# Mutating a nanobody against a Flavobacteriaceae HD domain-containing protein

The target is an HD domain-containing protein from Flavobacteriaceae.

Target sequence: MSNIVDKTKEYCLKIIRESNCKYLAFHNEEHTLDVLRNVRIIGEYEKISERDMEILKIAALFHDTGFSLDYSCHEESSVILANNFLKQNNYKSDKLQTVISLILATKMPQNPMCEIEKILCDSDLFHLASDNFIVKNKLLRTEWENQINLKFEDLDWLNLNIEFLQNHKYKSNFGCIKLEKDKLKNIVLLEKEIKSKYSN

Starting nanobody, numbered sequentially rather than by an antibody scheme: QVQLQESGGGLVQAGGSLRLSCAASGRTSIIRIMAWFRQTPGKEREFVAAIILSSDSTLYADSVKGRLTISRGNAKNTVSLQMNVLKPDDTAVYYCAAKVHVEDPAYQYWGQGTQVTVSS

Predicted starting complex, target first:
């Protein structure tokens, strides 16, 4: 018998696979599954309840599904998809409301109000601190340029990303303790790229 | 929260000029890129021009290069679109859009649009 998290995973991955989301360079199935894994990592470290972990996993699975409907307003579309599916599955109203709040908390600029919102936000941006940040960043640039028909100059892209990483702060205890140092290493990598290309 | 308000649309003869303005209000310090899009009935929105606020770098769609110019406006948190040598094909609703972070691939804020009509 499938629990609600398993049903949600099957449903959300089907949406992604049957839509143009599968052709997105960054916001594809891999990203959704990464965020799901990151919710588990951070949630276990923060010792959240099984109830909150369930809610977080559901929100992680849904948070980007709205790209299937509207690239420019994907969080609102994700809320619609989550609300409809969870009502059809008789999910308790208070838990459903929390899923909606979690999805909306991922909208930039992220300003989470409670512990579980902080966990999802850090899970969504976990890659800023990862060893493969440079690869993920190139995928995001590719997606951005393809979807909005805007070709960045390399220096503009580098400076925009350095500014974002410098201004971004992880919100959860895990993020502050475990991820900020690794994000700093990635900032240094971007700064070295600028120096190697543009210093005289 | 960011709000965008376009102004300056209207009716103009072919070959004429028009200047659109977009004012941003609310939490404007988070905006990184401002852009103009346009939409004709029955077609999808198309990119027109963008400006990166930190460097003033600009980008234009090929269809408008040399005729349209995006720049910072005189007022704080404004951008302008100077439109010269207008053609009937430029008739559309023009939308201002704002992008707050490169990690979010979409434009997060949109104005309500201003109509530009170019008569032959």
């Amino acid at each position: 018998m499938s629990n609600i998290v398993d049903k949600t995973k099957e449903y959300c991955l089907k949406i992604i696979r049957e839509s143009n989301c599968k052709y997105l360079a960054f916001h594809n199935e891999e990203h959704t599954l990464d965020v799901l894994r990151n919710v588990r990592i951070i949630g276990e470290y923060e010792k959240i309840s099984e109830r909150d972990m369930e809610i977080l996993k559901i929100a992680a699975l849904f948070h980007d599904t709205g790209f299937s409907l509207d690239y420019s307003c994907h969080e609102e579309s994700s809320v619609i998809l989550a609300n409809n599916f969870l009502k059809q599955n008789n999910y308790k109203s208070d838990k459903l409301q929390t899923v909606i709040s979690l999805i909306l908390a991922t909208k930039m600029p992220q300003n989470p109000m409670c512990e579980i919102e902080k966990i999802l936000c850090d899970s969504d941006l976990f890659h800023l601190a990862s060893d493969n940040f440079i690869v993920k960043n190139k995928l995001l640039r590719t997606e951005w340029e393809n979807q909005i028909n805007l070709k960045f100059e390399d220096l503009d892209w580098l400076n925009l990303n350095i500014e974002f990483l410098q201004n971004h702060k992880y919100k959860s205890n895990f993020g502050c303790i475990k991820l900020e140092k690794d994000k700093l290493k990635n900032i240094v990598l971007l700064e070295k790229e600028i120096k190697s290309k543009y210093s005289n | 929260q960011v709000q965008l308000q376009e102004s300056g649309g209207g009716l103009v003869q072919a070959g004429g000029s028009l200047r659109l303005s977009c004012a941003a209000s609310g939490r404007t310090s988070i905006i990184r890129i401002m852009a103009w899009f346009r939409q004709t009935p029955g077609k999808e929105r198309e990119f027109v021009a963008a400006i990166i606020l930190s460097s003033d770098s600009t980008l234009y769609a090929d269809s408008v290069k040399g005729r349209l110019t995006i720049s910072r406006g005189n007022a704080k948190n404004t951008v302008s679109l100077q439109m010269n040598v207008l053609k009937p094909d430029d008739t559309a609703v023009y939308y201002c859009a704002a992008k707050v972070h490169v990690e979010d691939p979409a434009y997060q804020y949109w104005g309500q649009g201003t109509q530009v009509t170019v008569s032959s």

All structures and outcomes here are computed predictions, and none has been tested experimentally.

## Ala50Phe and His101Trp

The predicted affinity conferred by Ala50Phe with His101Trp trails that of the template, meaning the best design so far, here the starting nanobody. Originally, CDR2 Ala50 only grazes target Leu150, while CDR3 His101 rests against target Met108 and Phe164. The variant cannot be placed reliably on the target, so there are no new contacts to read. Two enlarged side chains may crowd the interface, but neither can be blamed individually. Both mutations are dropped.

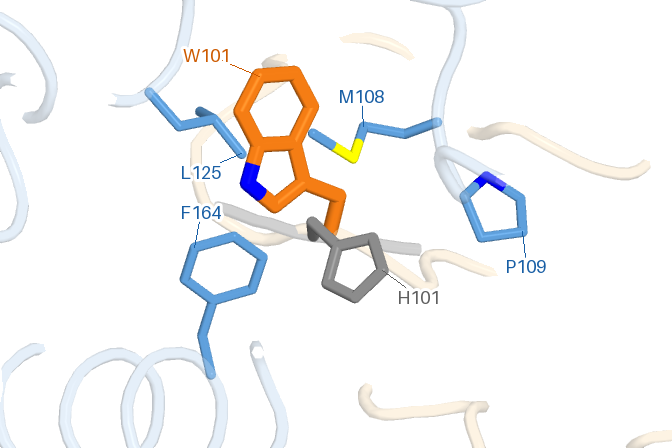
His101Trp is shown with the old side chain in gray, the new one in orange, and target Met108, Pro109, Leu125 and Phe164 in blue. Only one of the repeated predictions is pictured each time, with dashes for its possible hydrogen bonds; the text counts only contacts that most of the models share.

## Tyr107Phe

Judged against the template, Tyr107Phe confers greatly improved predicted binding. This CDR3 ring trades its contact with target Ile148 for one with target Trp144, while binder Glu103 loses touch with target Leu128. The mutation removes only a hydroxyl, so a plausible explanation is that this hydrophobic patch prefers a ring with no polar group to bury. Phe107 is carried forward.

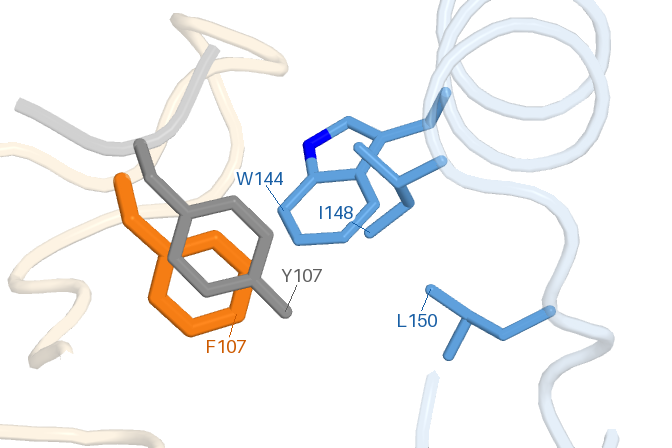
Tyr107Phe is shown beside target Trp144, Ile148 and Leu150.

## Ile52Tyr

For the Ile52Tyr variant, predicted affinity relative to the template falls sharply. Ile52, in CDR2, sits against target Asp156 and Leu160, whereas the tyrosine variant has no dependable modelled complex. A space suited to a compact, branched side chain probably cannot take a long, rigid ring. Ile52 stays.

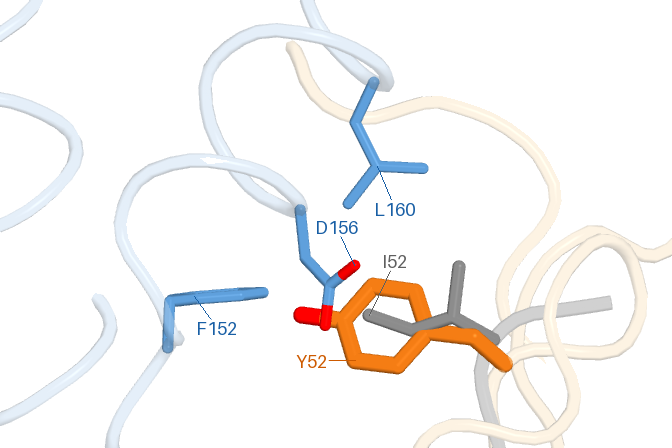
Ile52Tyr is shown with target Phe152, Asp156 and Leu160.

## His101Ser

What His101Ser produces is tighter predicted binding. Serine keeps the histidine's contacts with target Met108 and Phe164, and other CDR3 residues join in: binder Val100 meets target Pro109, and binder Gln108 meets target Met108. The smaller residue may let the loop settle closer, which would also fit the setback in the variant containing Trp101. Ser101 enters the template.

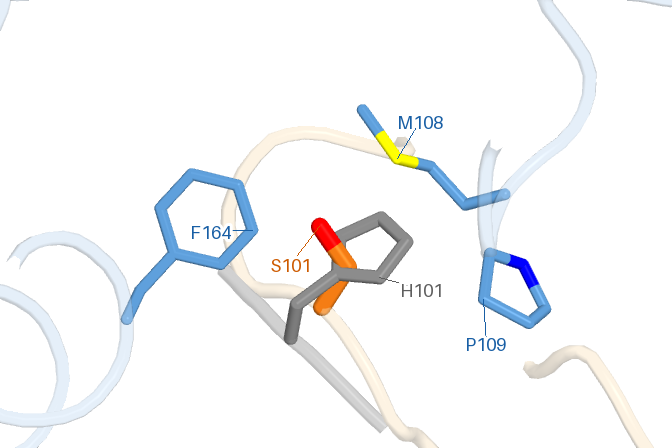
His101Ser is shown with target Met108, Pro109 and Phe164.

## Ser54Lys

The predicted affinity conferred by Ser54Lys roughly equals that of the template. At this CDR2 position, serine and lysine alike only brush target Glu163. Despite the opposite charges, no salt bridge appears, so the lysine seems to have little to offer. The template keeps Ser54.

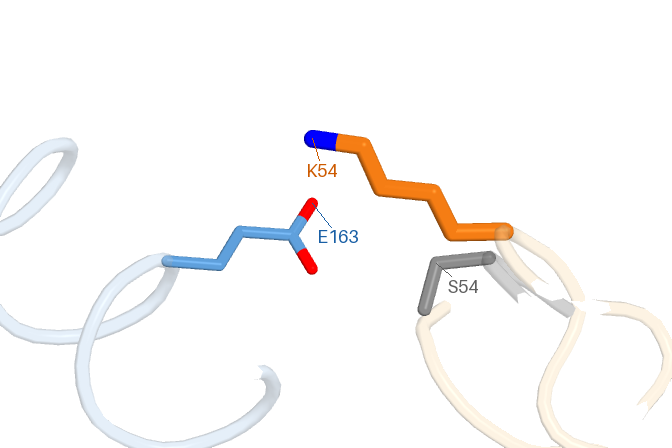
Ser54Lys is shown near target Glu163.

## Lys99Ser and Ala106Asn

Judged against the template, Lys99Ser with Ala106Asn confers much stronger predicted binding. In CDR3, Lys99 lies against target Trp144, which Ser99 hardly reaches. Binder Ala106 contacts target Ser72, while Asn106 contacts both target Tyr71 and Ser72 and hydrogen-bonds to the Tyr71 backbone.

The rest of the loop adjusts too. Binder Pro105 exchanges packing against target Tyr71 for target Glu143, binder Phe107 gains target Leu150, and binder Val102 loses target Phe164. The improvement could come from removing a long, charged side chain beside the tryptophan, from the new hydrogen bond, or from the repacking. This variant cannot separate them, and both mutations are carried forward.

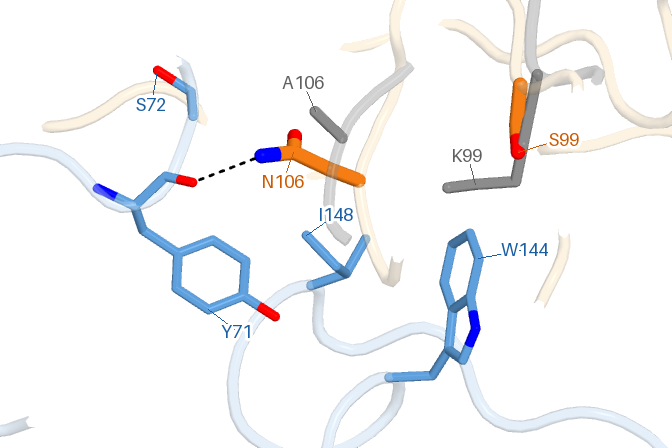
Lys99Ser and Ala106Asn are shown with target Tyr71, Ser72, Trp144 and Ile148.

## Pro105Asn

For the Pro105Asn variant, modelled affinity falls relative to the template. Binder Pro105 nestles among target His27, Leu140, Glu143 and Trp144, and its backbone hydrogen-bonds to target Tyr71. Asparagine also bonds to Tyr71 and rests against it, but gives up His27 and Glu143, while binder Glu103 loses target Leu125. Proline's nonpolar ring probably both fills this site and steadies CDR3. Pro105 stays.

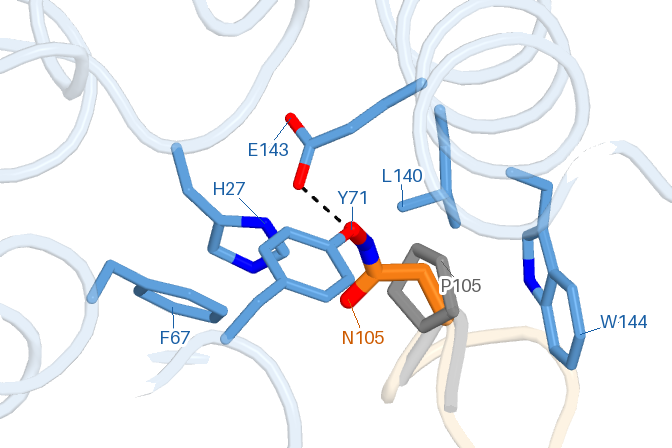
Pro105Asn is shown among target His27, Phe67, Tyr71, Leu140, Glu143 and Trp144.

## Arg32Lys

What Arg32Lys produces is essentially unaltered predicted binding. Either CDR1 side chain lies against target Glu163 and forms a salt bridge with it, suggesting that both positive groups serve equally well here. The template retains Arg32.

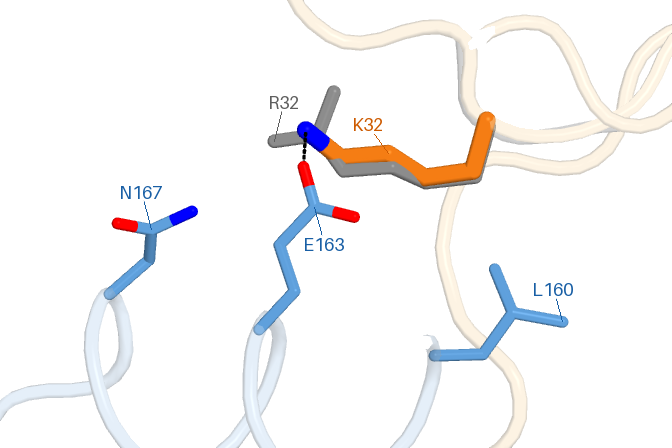
Arg32Lys is shown with target Leu160, Glu163 and Asn167.

## Asp104Ser

The computed affinity conferred by Asp104Ser about matches the template's. Asp104, in CDR3, contacts target Met108 but sits close to the like charge of target Glu75. Serine keeps the contact and removes that charge pairing, while binder Asn106 loses its hydrogen bond to target Tyr71. The effects may cancel, or both may be small. The mutation is not kept.

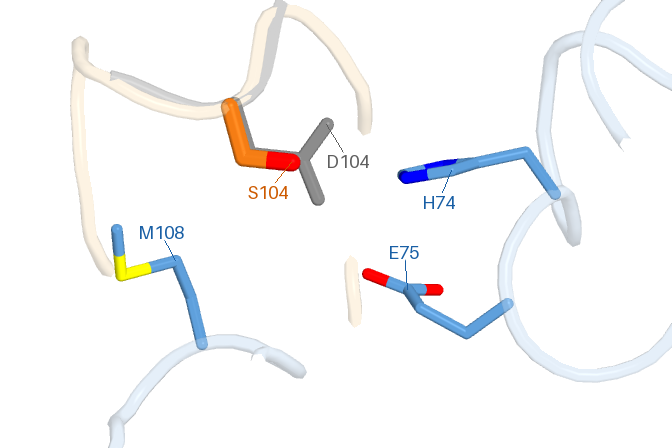
Asp104Ser is shown with target His74, Glu75 and Met108.

## Ile33Phe

Judged against the template, Ile33Phe confers no appreciable change in predicted binding. The CDR1 phenylalanine keeps isoleucine's contacts with target Phe152 and Leu160 and adds target Trp144, while binder Glu103 gains target Leu140. There appears to be room for a ring, but the contacts do not explain why the extra packing brings no benefit. Ile33 remains.

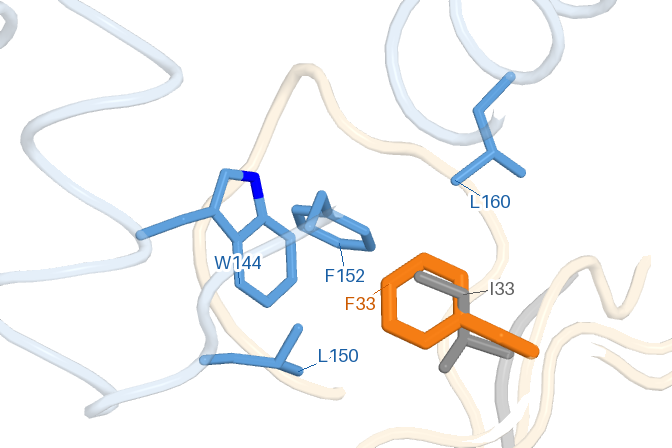
Ile33Phe is shown with target Trp144, Leu150, Phe152 and Leu160.

## Pro105Val and Phe107Tyr

For the variant combining Pro105Val and Phe107Tyr, predicted affinity falls far below the template's. Binder Val105 preserves all of proline's contacts and adds packing against target Tyr71. Binder Tyr107 keeps target Trp144 but swaps target Leu150 for Ile148.

These modest shifts do not account for so large a loss. Restoring the hydroxyl and giving up proline's rigidity are both plausible costs, given the earlier single mutations, but their shares are unknown. Neither mutation is kept.

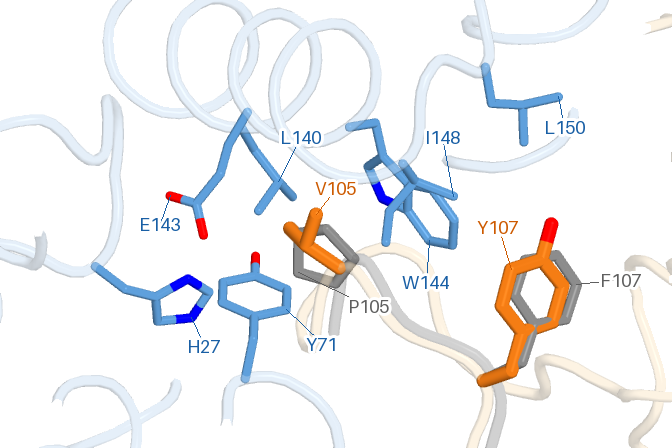
Pro105Val and Phe107Tyr are shown with target His27, Tyr71, Leu140, Glu143, Trp144, Ile148 and Leu150.

## Asn106Thr

What Asn106Thr produces is virtually unchanged predicted binding. Threonine loses the hydrogen bond to the target's Tyr71 backbone and only skims target Tyr71, Ser72, Trp144 and Ile148. That bond may be worth little overall, as often happens when water can satisfy the same groups. Asn106 stays.

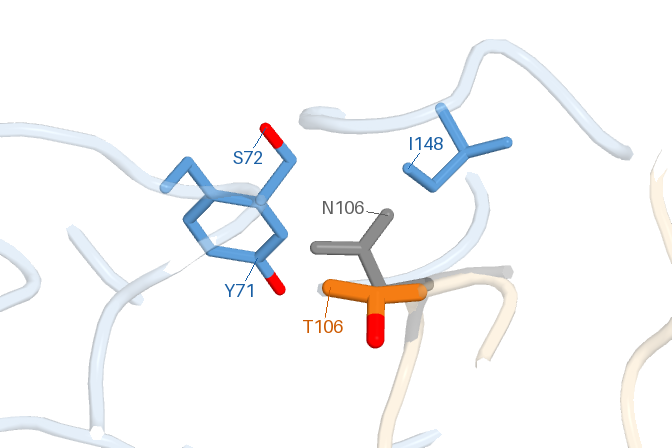
Asn106Thr is shown with target Tyr71, Ser72 and Ile148.

## Asn106Ser

The expected affinity conferred by Asn106Ser is on a par with the template's. Serine also lacks asparagine's hydrogen bond and close packing, making only glancing contact with target Ser72, Trp144 and Ile148. This strengthens the inference that asparagine itself is dispensable here. The template is unchanged.

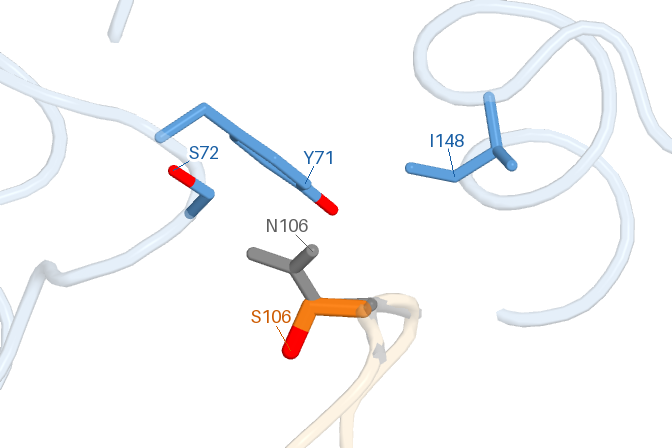
Asn106Ser is shown beside target Tyr71, Ser72 and Ile148.

## Glu103Met and Asn106Ser

Judged against the template, Glu103Met with Asn106Ser confers about the same predicted binding. Binder Glu103 lies against target Leu125, Leu128 and Phe164 and hydrogen-bonds to target His127. Methionine loses that bond and Leu125 but picks up target Leu140, while binder Ser106 again makes only faint contact.

Because Asn106Ser alone is neutral, Glu103Met looks roughly neutral too. In this largely hydrophobic site, no longer having to bury a charge may offset the lost bond. Neither mutation is adopted.

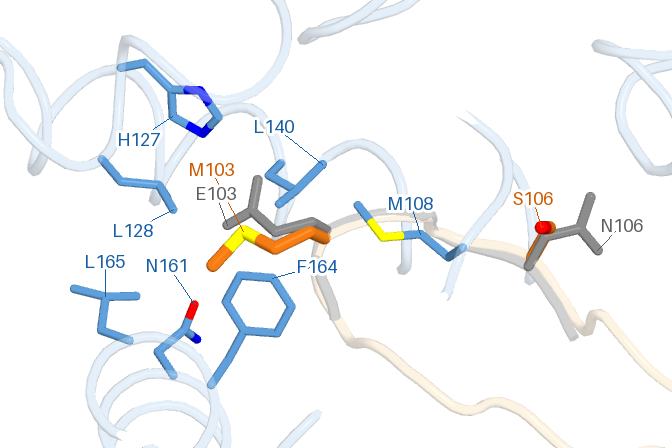
Glu103Met and Asn106Ser are shown with target residues including His127, Leu128, Leu140 and Phe164.

## Ser54His

For the Ser54His variant, predicted affinity stays about level with the template. Histidine, like serine, scarcely reaches target Glu163. Together with the lysine result, this suggests that binder position 54 lies at the rim of the interface. Ser54 is retained.

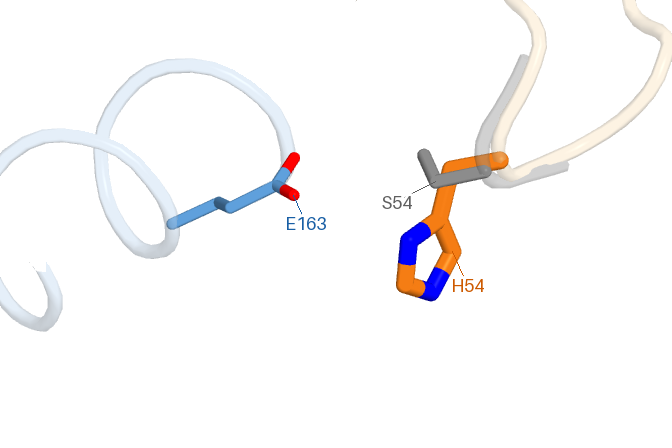
Ser54His is shown near target Glu163.

## The final design

The best design carries Lys99Ser, His101Ser, Ala106Asn and Tyr107Phe, all in CDR3. It is predicted to bind far better than the starting nanobody, and its interface is modelled with confidence.

Final sequence: QVQLQESGGGLVQAGGSLRLSCAASGRTSIIRIMAWFRQTPGKEREFVAAIILSSDSTLYADSVKGRLTISRGNAKNTVSLQMNVLKPDDTAVYYCAASVSVEDPNFQYWGQGTQVTVSS

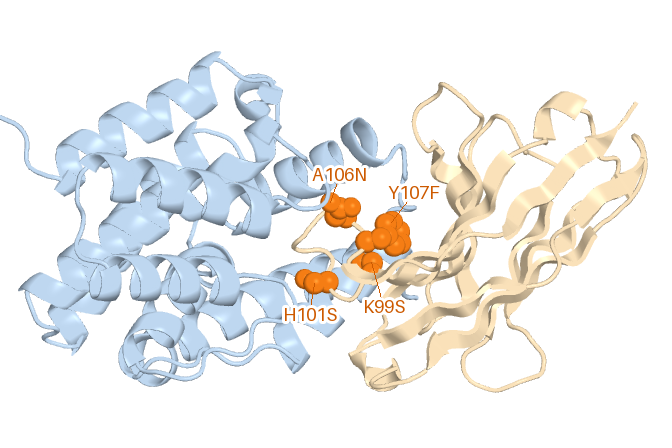
The whole final complex is shown with the target in pale blue, the binder in pale orange and the mutated side chains as orange spheres.

## What this target wants from a binder

The predictions favor a CDR3 that fits closely against a largely hydrophobic surface. The clearest preferences on the binder are phenylalanine at 107 against target Trp144 and Leu150, a small serine at 101 against target Met108 and Phe164, and proline at 105 among target His27, Leu140, Glu143 and Trp144. Binder Ser99 and Asn106 are favored as a pair, although serine or threonine does about as well at 106. Binder Val102, never varied, contacts target Trp157, Leu160 and Asn161, and position 103 appears to accept glutamate or methionine.

Outside CDR3, the modelled interface uses a compact hydrophobic residue at binder position 52, isoleucine or phenylalanine at 33, and either arginine or lysine at 32 facing target Glu163. Binder Phe37, Phe47 and Leu59, also unvaried, cover target Ile148, Leu150 and Phe152. The mutations tried at binder positions 54 and 104 make little difference.

The predictions argue against tyrosine at 52 or 107, asparagine at 105, and the pairings of Val105 with Tyr107 and Phe50 with Trp101. At this site they appear to reward shape and fit more than added bulk or any single hydrogen bond.